The target was the asymmetrical bis(5'-nucleosyl)-tetraphosphatase from Planctomycetales: MPRSDSPLGAQGEPAEVFAAGMLIARRTSEGRVELLLMRHADRWDLPKGHAEPGESLRETAMRETEEETGLARELLRTDDTFEFVTRYRVAKRGEPGRTVLKEVRIGLAWLVVPDTPIRPTEHPDYRWFTWTPELRLQPQTIDPLLRQLAEHWSSGPIMPPSA

The starting design was an 89-residue minibinder: MIFKLKLKTESGDLTVIVKLPSEDELALYDVIDELEDEFKEIIENSKDDIEEKFIEVFDEISEDASESFDFMSLFINKNGKKKKVRSSQ

Backbone model:
């Protein structure tokens, strides 16, 4: 039986579930730009998680980053001009048959001490992927973010100045 | 699709296997992430009744997701013996 809902939900419907995460970049001593991804089961993903009560989505992203990678906020320089947003329908826990709209926001931050060790907590591994505008990993779950990043860095990756 | 999670317990290694439809989409990975988080939390917080707690969480999540997936199956592999312990609707 075909489903009546679309992945993006109804036009104008407010989201009820919120998550936030961070795409972390670094520039190596050789000048390469690399992106951090965490190994999750049989896929790659970003440090991200659900917002807690009273938490802004920026606070969520920074908390989840530290929890999942060990990178403290002081080591990260955010690029406040980049934000990737996706919305899709999810089941609501404890309410069988009901779906709600989930919104995920992914920020961009630079690891300013590029050799800082990553300390995974909930994931078995991680990898730094060399950035190119043609980098593609997962067609539905990562690649839309990478396409938006390629537009953002159309003249090359730029680390924002310190605040 | 086969989601496989290897867990270390005090009595040895445990592998949880969940079968799902084959798709690469956000909602599928949301369900997988929720299962993984709940299973890891059970291992961290419980010494007894691990299998029963896995089944309870699996039942809740699969029932909530029943409109999104045609089936979900839970298997537990312990000490080299794999058994199917739950199927969704």

The site comprised target strands bearing His40, Arg43, Tyr88 and Lys102, and loops around Asp42, Arg93 and Gln140. The binder's first helix lay across the strands, and its second met the Arg93 loop. All structures and outcomes here came from computation, and none was measured. Each candidate was compared with its parent, the best design up to that point.

The first candidate had leucine in place of Ala27, which grazed the target's Tyr88 and Arg89, and lysine in place of Glu38, which formed a salt bridge with the target's Arg93. Its predicted affinity decreased sharply, and no reliable pose emerged. A lysine facing arginine probably turned attraction into repulsion, although the leucine may have contributed.

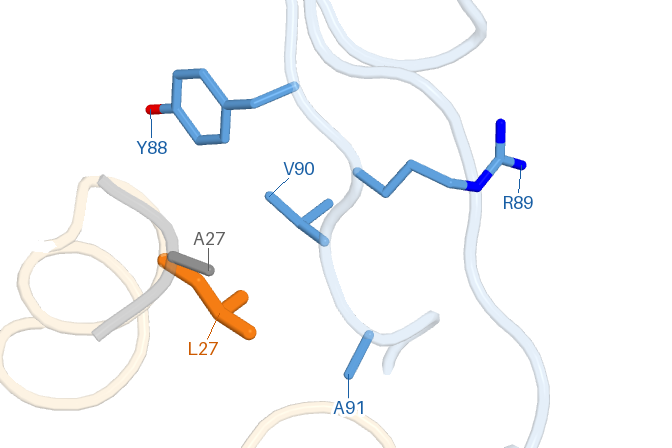
Leucine in place of Ala27 near Tyr88 and Arg89, with the old side chain gray, the new one orange and target residues blue. Only one of the repeated predictions is pictured each time, with dashes for its possible hydrogen bonds; the discussion ignores those that don't recur across predictions.

Next came isoleucine in place of Asp30 and aspartate in place of Glu34. Asp30 hydrogen-bonded to the target's Tyr88, lay against Val90 and paired with Lys102; Glu34 paired with Arg93. The prediction was much poorer binding, with no trustworthy placement. Isoleucine cannot make those polar bonds, and the shorter aspartate may have fallen short of Arg93.

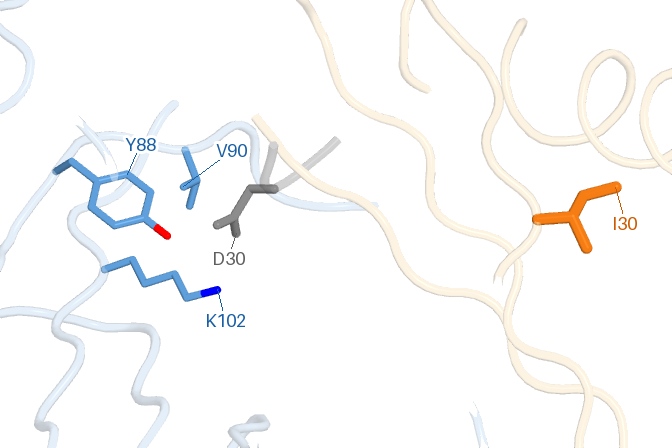
Isoleucine in place of Asp30, overlaid on the parent's pose, with the target's Tyr88, Val90 and Lys102.

Tryptophan was tried in place of Asp64, which rested on the target's Arg93 and Gly94 and hydrogen-bonded to the Gly94 backbone. Computed binding went down. The ring touched the target's Ala91, Arg93 and Pro96, but this packing apparently did not repay the lost hydrogen bond and the negative charge removed from beside Arg93.

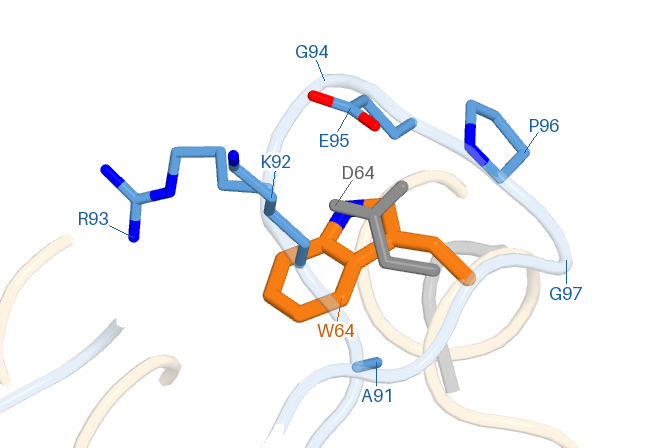
Tryptophan in place of Asp64 beside the target loop from Ala91 to Gly97.

Another candidate combined glutamate in place of Asp13, aspartate in place of Glu23 and proline in place of Leu26. Of these, only Leu26 had steady contacts, with the target's Tyr88 and Thr141. Modelled affinity improved, and this became the parent. Pro26 kept both contacts, Glu13 made none, and the Asp23 backbone bonded to the target's Arg43. Binder Met1 settled against the target's Ala41 and Arg43, and Ile2 formed a backbone bond with Asp42, while binder Asp33 lost its salt bridge to Arg43. Proline suits the start of a helix and may have steadied this region, but no mutation was tested alone.

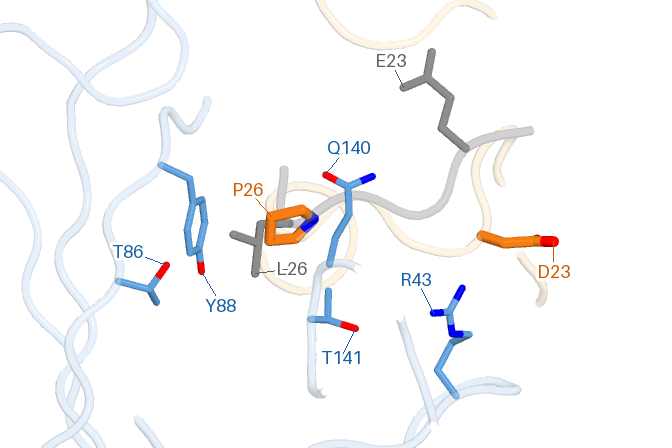
Proline in place of Leu26 and aspartate in place of Glu23, with the target's Arg43, Tyr88 and Thr141.

Tyrosine in place of Asp24 was paired with arginine in place of Glu63. Asp24 formed a salt bridge with the target's Arg43 and hydrogen bonds with Gln140 and Thr141; Glu63 touched Pro96. The pair pushed predicted binding downward. Arg63 still touched Pro96, but Tyr24 had no lasting partner, and binder Met1 and Ile2 lost contacts. A bulky ring probably could not replace a small carboxylate in that polar network.

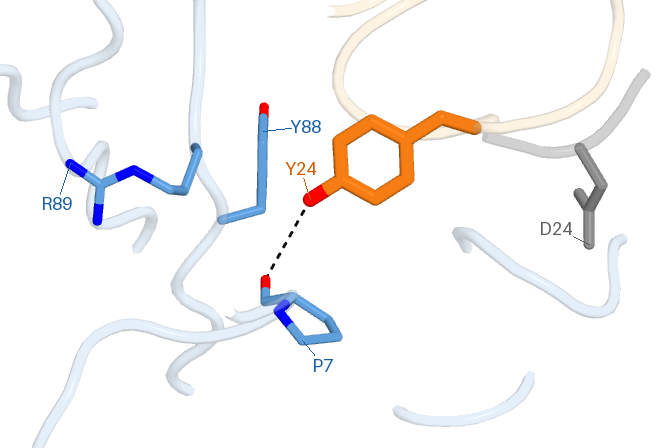
Tyrosine in place of Asp24, with the old binder overlaid on the new pose and the target's Pro7, Tyr88 and Arg89.

Arginine in place of Glu63, the neighbor of the target's Pro96, was then tested alone. It was expected to bind better than the parent and was carried forward. The Pro96 contact persisted, and binder Ile61 now packed against the target's Arg93. Relief of charge repulsion on an acidic helix may have helped. The result also implicated Tyr24 in the preceding loss.

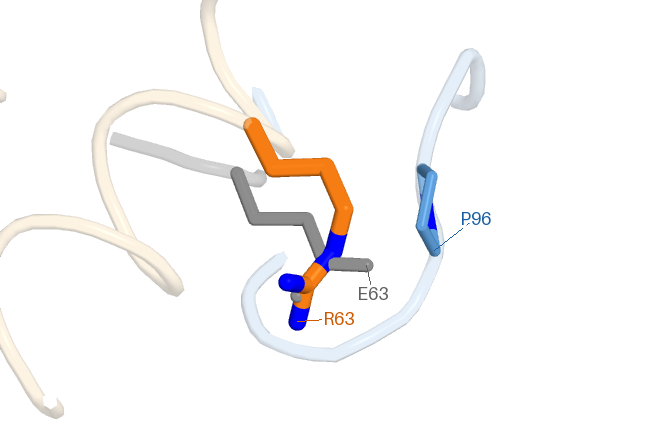
Arginine in place of Glu63 beside the target's Pro96.

The following candidate had histidine in place of Pro26, glutamate in place of Asp30 and tryptophan in place of Val57. Pro26 lay on the target's Tyr88 and Thr141, Asp30 bonded to Tyr88 and Lys102, and Val57 brushed Arg93. Predicted affinity decreased greatly. His26 added a bond to the target's Gln140 backbone, Glu30 kept its polar partners, and Trp57 found none. The binder shifted, however, and its Ile2 lost its bonds to the target's Asp42. The larger side chains may together have displaced it.

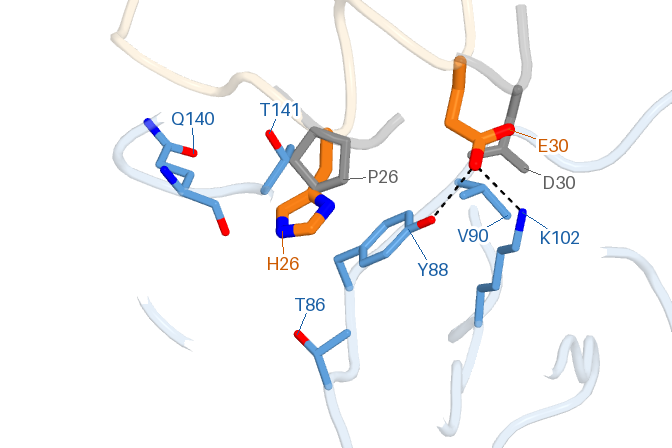
Glutamate in place of Asp30 and histidine in place of Pro26, with the target's Tyr88, Lys102, Gln140 and Thr141.

Glutamate in place of Ser22 came with leucine in place of Ile32. The Ser22 backbone bonded to the target's Arg43, and Ile32 lightly touched His40 and Ala41. Much poorer binding was computed. Glu22 made no steady contact, Leu32 only skimmed Arg43, and binder Met1 and Ile2 lost contacts with the target. Altered packing at position 32 might have disturbed that edge, but the mutations were not separated.

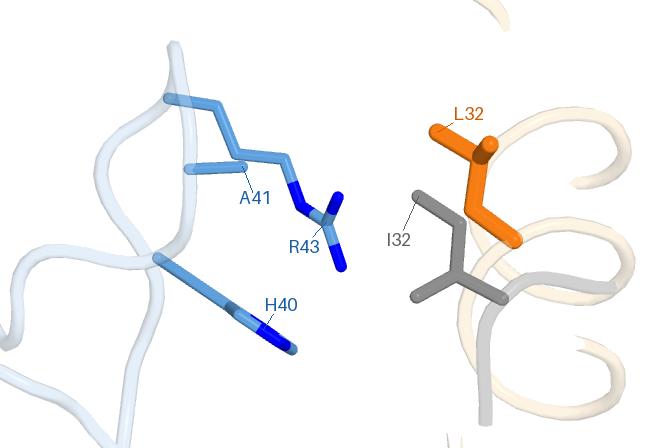
Leucine in place of Ile32 near the target's His40, Ala41 and Arg43.

Arginine was placed at the binder's Lys40, which had no steady target contact in this parent. Predicted binding stayed about level, and the parent was kept. The arginine also lacked a partner, as might be expected of a charge-preserving exchange at the periphery.

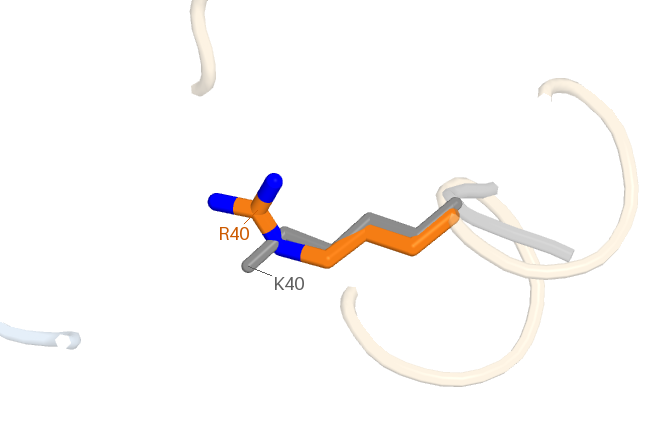
Arginine in place of Lys40, with no target residue close enough to draw.

Arginine in place of the unengaged Lys40 was then joined by phenylalanine in place of Tyr29. Tyr29 nestled among the target's His40, Arg43, Asp45 and Thr141, hydrogen-bonding to Gln138 and the Trp44 backbone. Modelled affinity held roughly steady, and the parent stayed. Phe29 preserved the packing without the hydrogen bonds, and Arg40 remained free. The ring seemed to supply much of this position's value.

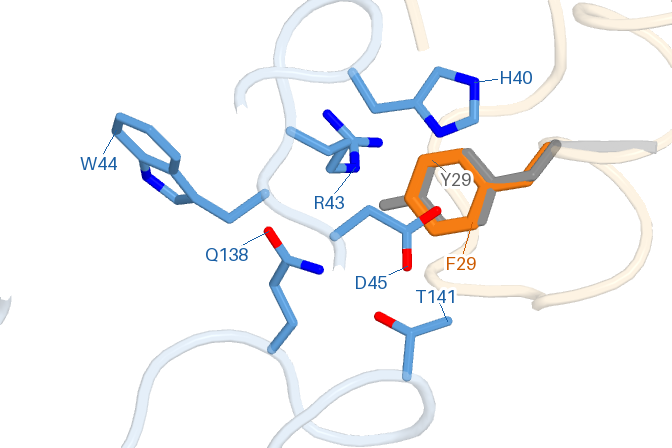
Phenylalanine in place of Tyr29 among the target's His40, Arg43, Trp44, Asp45, Gln138 and Thr141.

Phenylalanine in place of Tyr29, with its packing and hydrogen bonds, was next combined with valine in place of Glu67, which touched the target's Gly97. These mutations lowered computed binding. Phe29 again only packed, Val67 made no steady contact, and binder Ser22, Glu25 and Arg63 lost their contacts with the target's Arg43, Gln140 and Pro96, respectively. Either mutation could have loosened the fit.

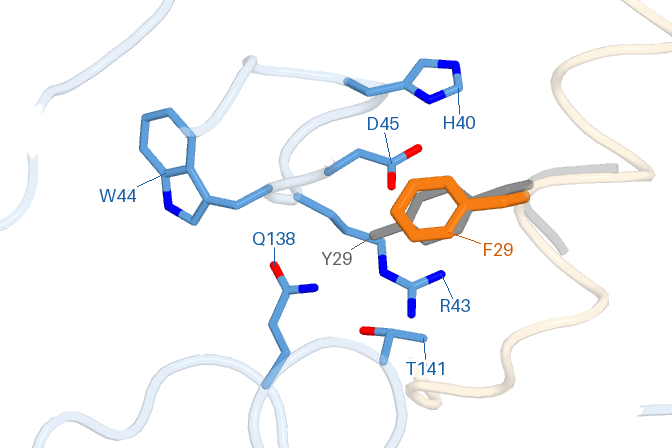
Phenylalanine in place of Tyr29, with the target's His40, Arg43, Trp44 and Gln138.

Phenylalanine in place of Tyr29 was also examined alone, removing just the hydroxyl that bonded to the target's Trp44 and Gln138. It was predicted to bind less well than the parent. The ring still packed, but binder Glu25 lost its bond to the target's Gln140, and Glu67 left Gly97. The hydroxyl therefore appeared useful, though not indispensable; the contacts did not explain why adding Arg40 had masked its loss.

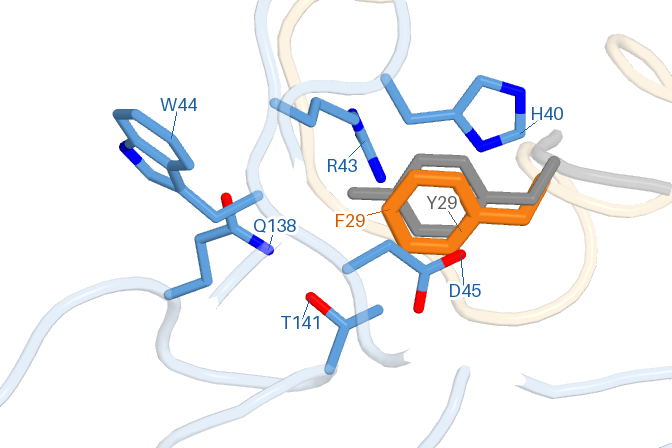
Phenylalanine alone in place of Tyr29, near the target's Trp44, Asp45, Gln138 and Thr141.

One candidate had only alanine in place of Pro26, which sat against the target's Tyr88 and Thr141. Its predicted affinity decreased steeply, and it could not be placed with confidence. Alanine offers less nonpolar surface than proline or the original leucine and lacks proline's backbone constraint, so both packing and local shape may have suffered.

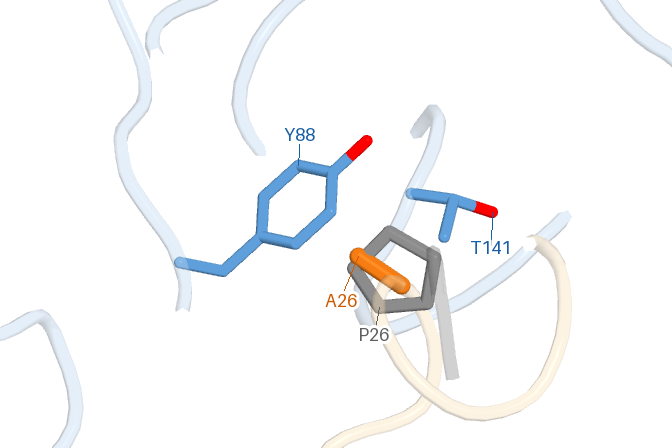
Alanine in place of Pro26 beside the target's Tyr88 and Thr141.

Lysine in place of Ile2 accompanied phenylalanine in place of Glu34 and methionine in place of Glu38. The Ile2 backbone bonded to the target's Asp42, and both glutamates paired with Arg93. The model indicated far poorer binding and gave no dependable pose. Stripping acidic partners from Arg93 was a plausible cause, consistent with earlier candidates, although Lys2 could also have unsettled the first strand.

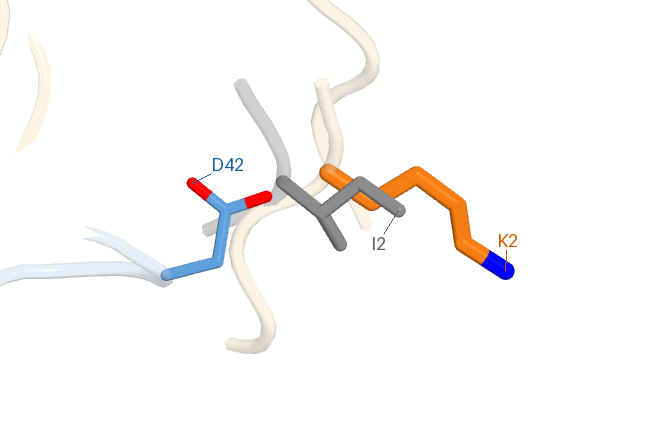
Lysine in place of Ile2, overlaid on the parent's pose, with the target's Asp42.

Arginine in place of Lys40 returned alongside lysine in place of Ser87; neither original residue held the target steadily. Predicted binding went down. Arg40 now formed a salt bridge with the target's Glu122 and Lys87 made no contact, while binder Met1, Ile2 and Tyr29 lost contacts with the target's Ala41, Asp42 and His40, respectively. Since Arg40 alone had been neutral, Lys87 or the combination was suspect, for reasons the contacts left unclear.

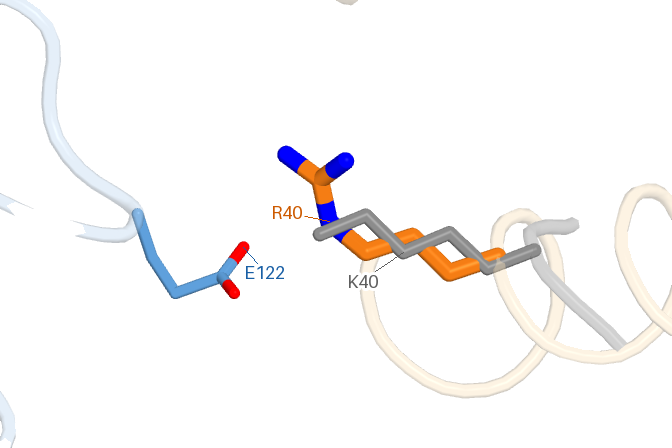
Arginine in place of Lys40 beside the target's Glu122.

Tyrosine was tried in place of Phe3, which packed against the target's Ala41. Modelled affinity declined heavily. Tyr3 had no stable contact, binder Ile2 lost its bonds to the target's Asp42, and Met1 left Arg43, despite new contacts from the first helix. The added hydroxyl probably fitted poorly in a nonpolar spot and dislodged the strand.

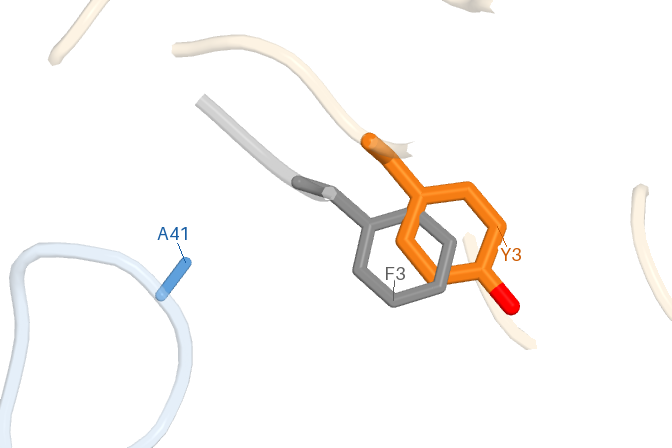
Tyrosine in place of Phe3 near the target's Ala41.

Glutamate in place of Ser22, whose backbone bonded to the target's Arg43, was paired with phenylalanine in place of Ala27, which now touched Tyr88. The pair pushed predicted binding upward, and both mutations were kept. Glu22 retained the backbone bond and added a salt bridge to Arg43, despite lying near the target's like-charged Asp42. Phe27 packed on Tyr88, presumably offering more surface than alanine. Neither could be credited alone, and Glu22 had found no partner when accompanied by Leu32, so its value seemed to depend on context.

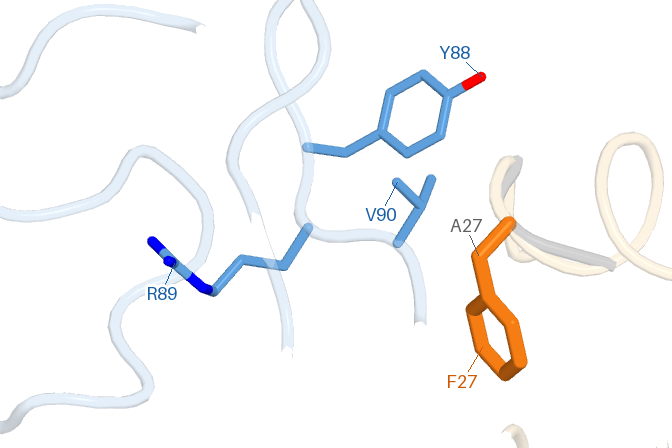
Phenylalanine in place of Ala27 beside the target's Tyr88, Arg89 and Val90.

This candidate was the best overall, carrying Glu13, Glu22, Asp23, Pro26, Phe27 and Arg63. It had a confidently modelled interface and was predicted to bind far better than the starting design. Its sequence was: MIFKLKLKTESGELTVIVKLPEDDEPFLYDVIDELEDEFKEIIENSKDDIEEKFIEVFDEISRDASESFDFMSLFINKNGKKKKVRSSQ

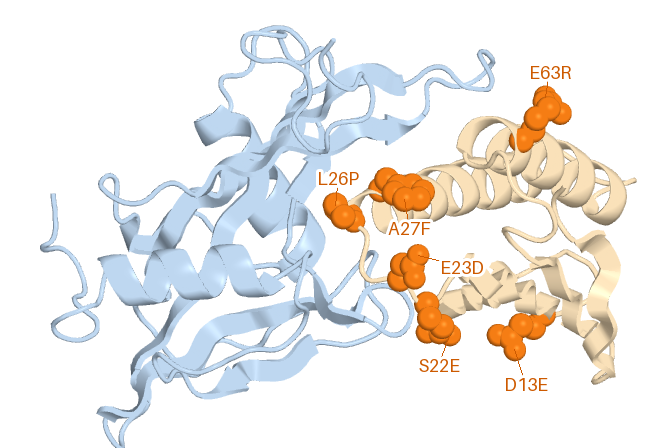
The final complex, with the target pale blue, the binder pale orange and side chains differing from the start as orange spheres.

The predictions favored a binder with nonpolar packing against the target's Tyr88, supplied by Pro26 and Phe27, and acidic partners for the target's basic residues: Asp30 for Lys102, Glu34, Glu38 and Glu60 for Arg93, and, in the right setting, Glu22 for Arg43. They also favored small carboxylates at binder positions 24 and 64, bonding to the target's Gln140 and Gly94 loops, tyrosine at 29 for both ring and hydroxyl, and arginine over glutamate at 63. Binder Met1, Ile2 and Phe3 held the target edge from Ala41 to Arg43, and many weaker candidates lost contacts there.

The predictions disfavored tyrosine at binder positions 3 and 24, alanine at 26, tryptophan at 64, and combinations that removed acids facing the target's Arg93 or Lys102. A new peripheral contact was not enough when established ones slipped.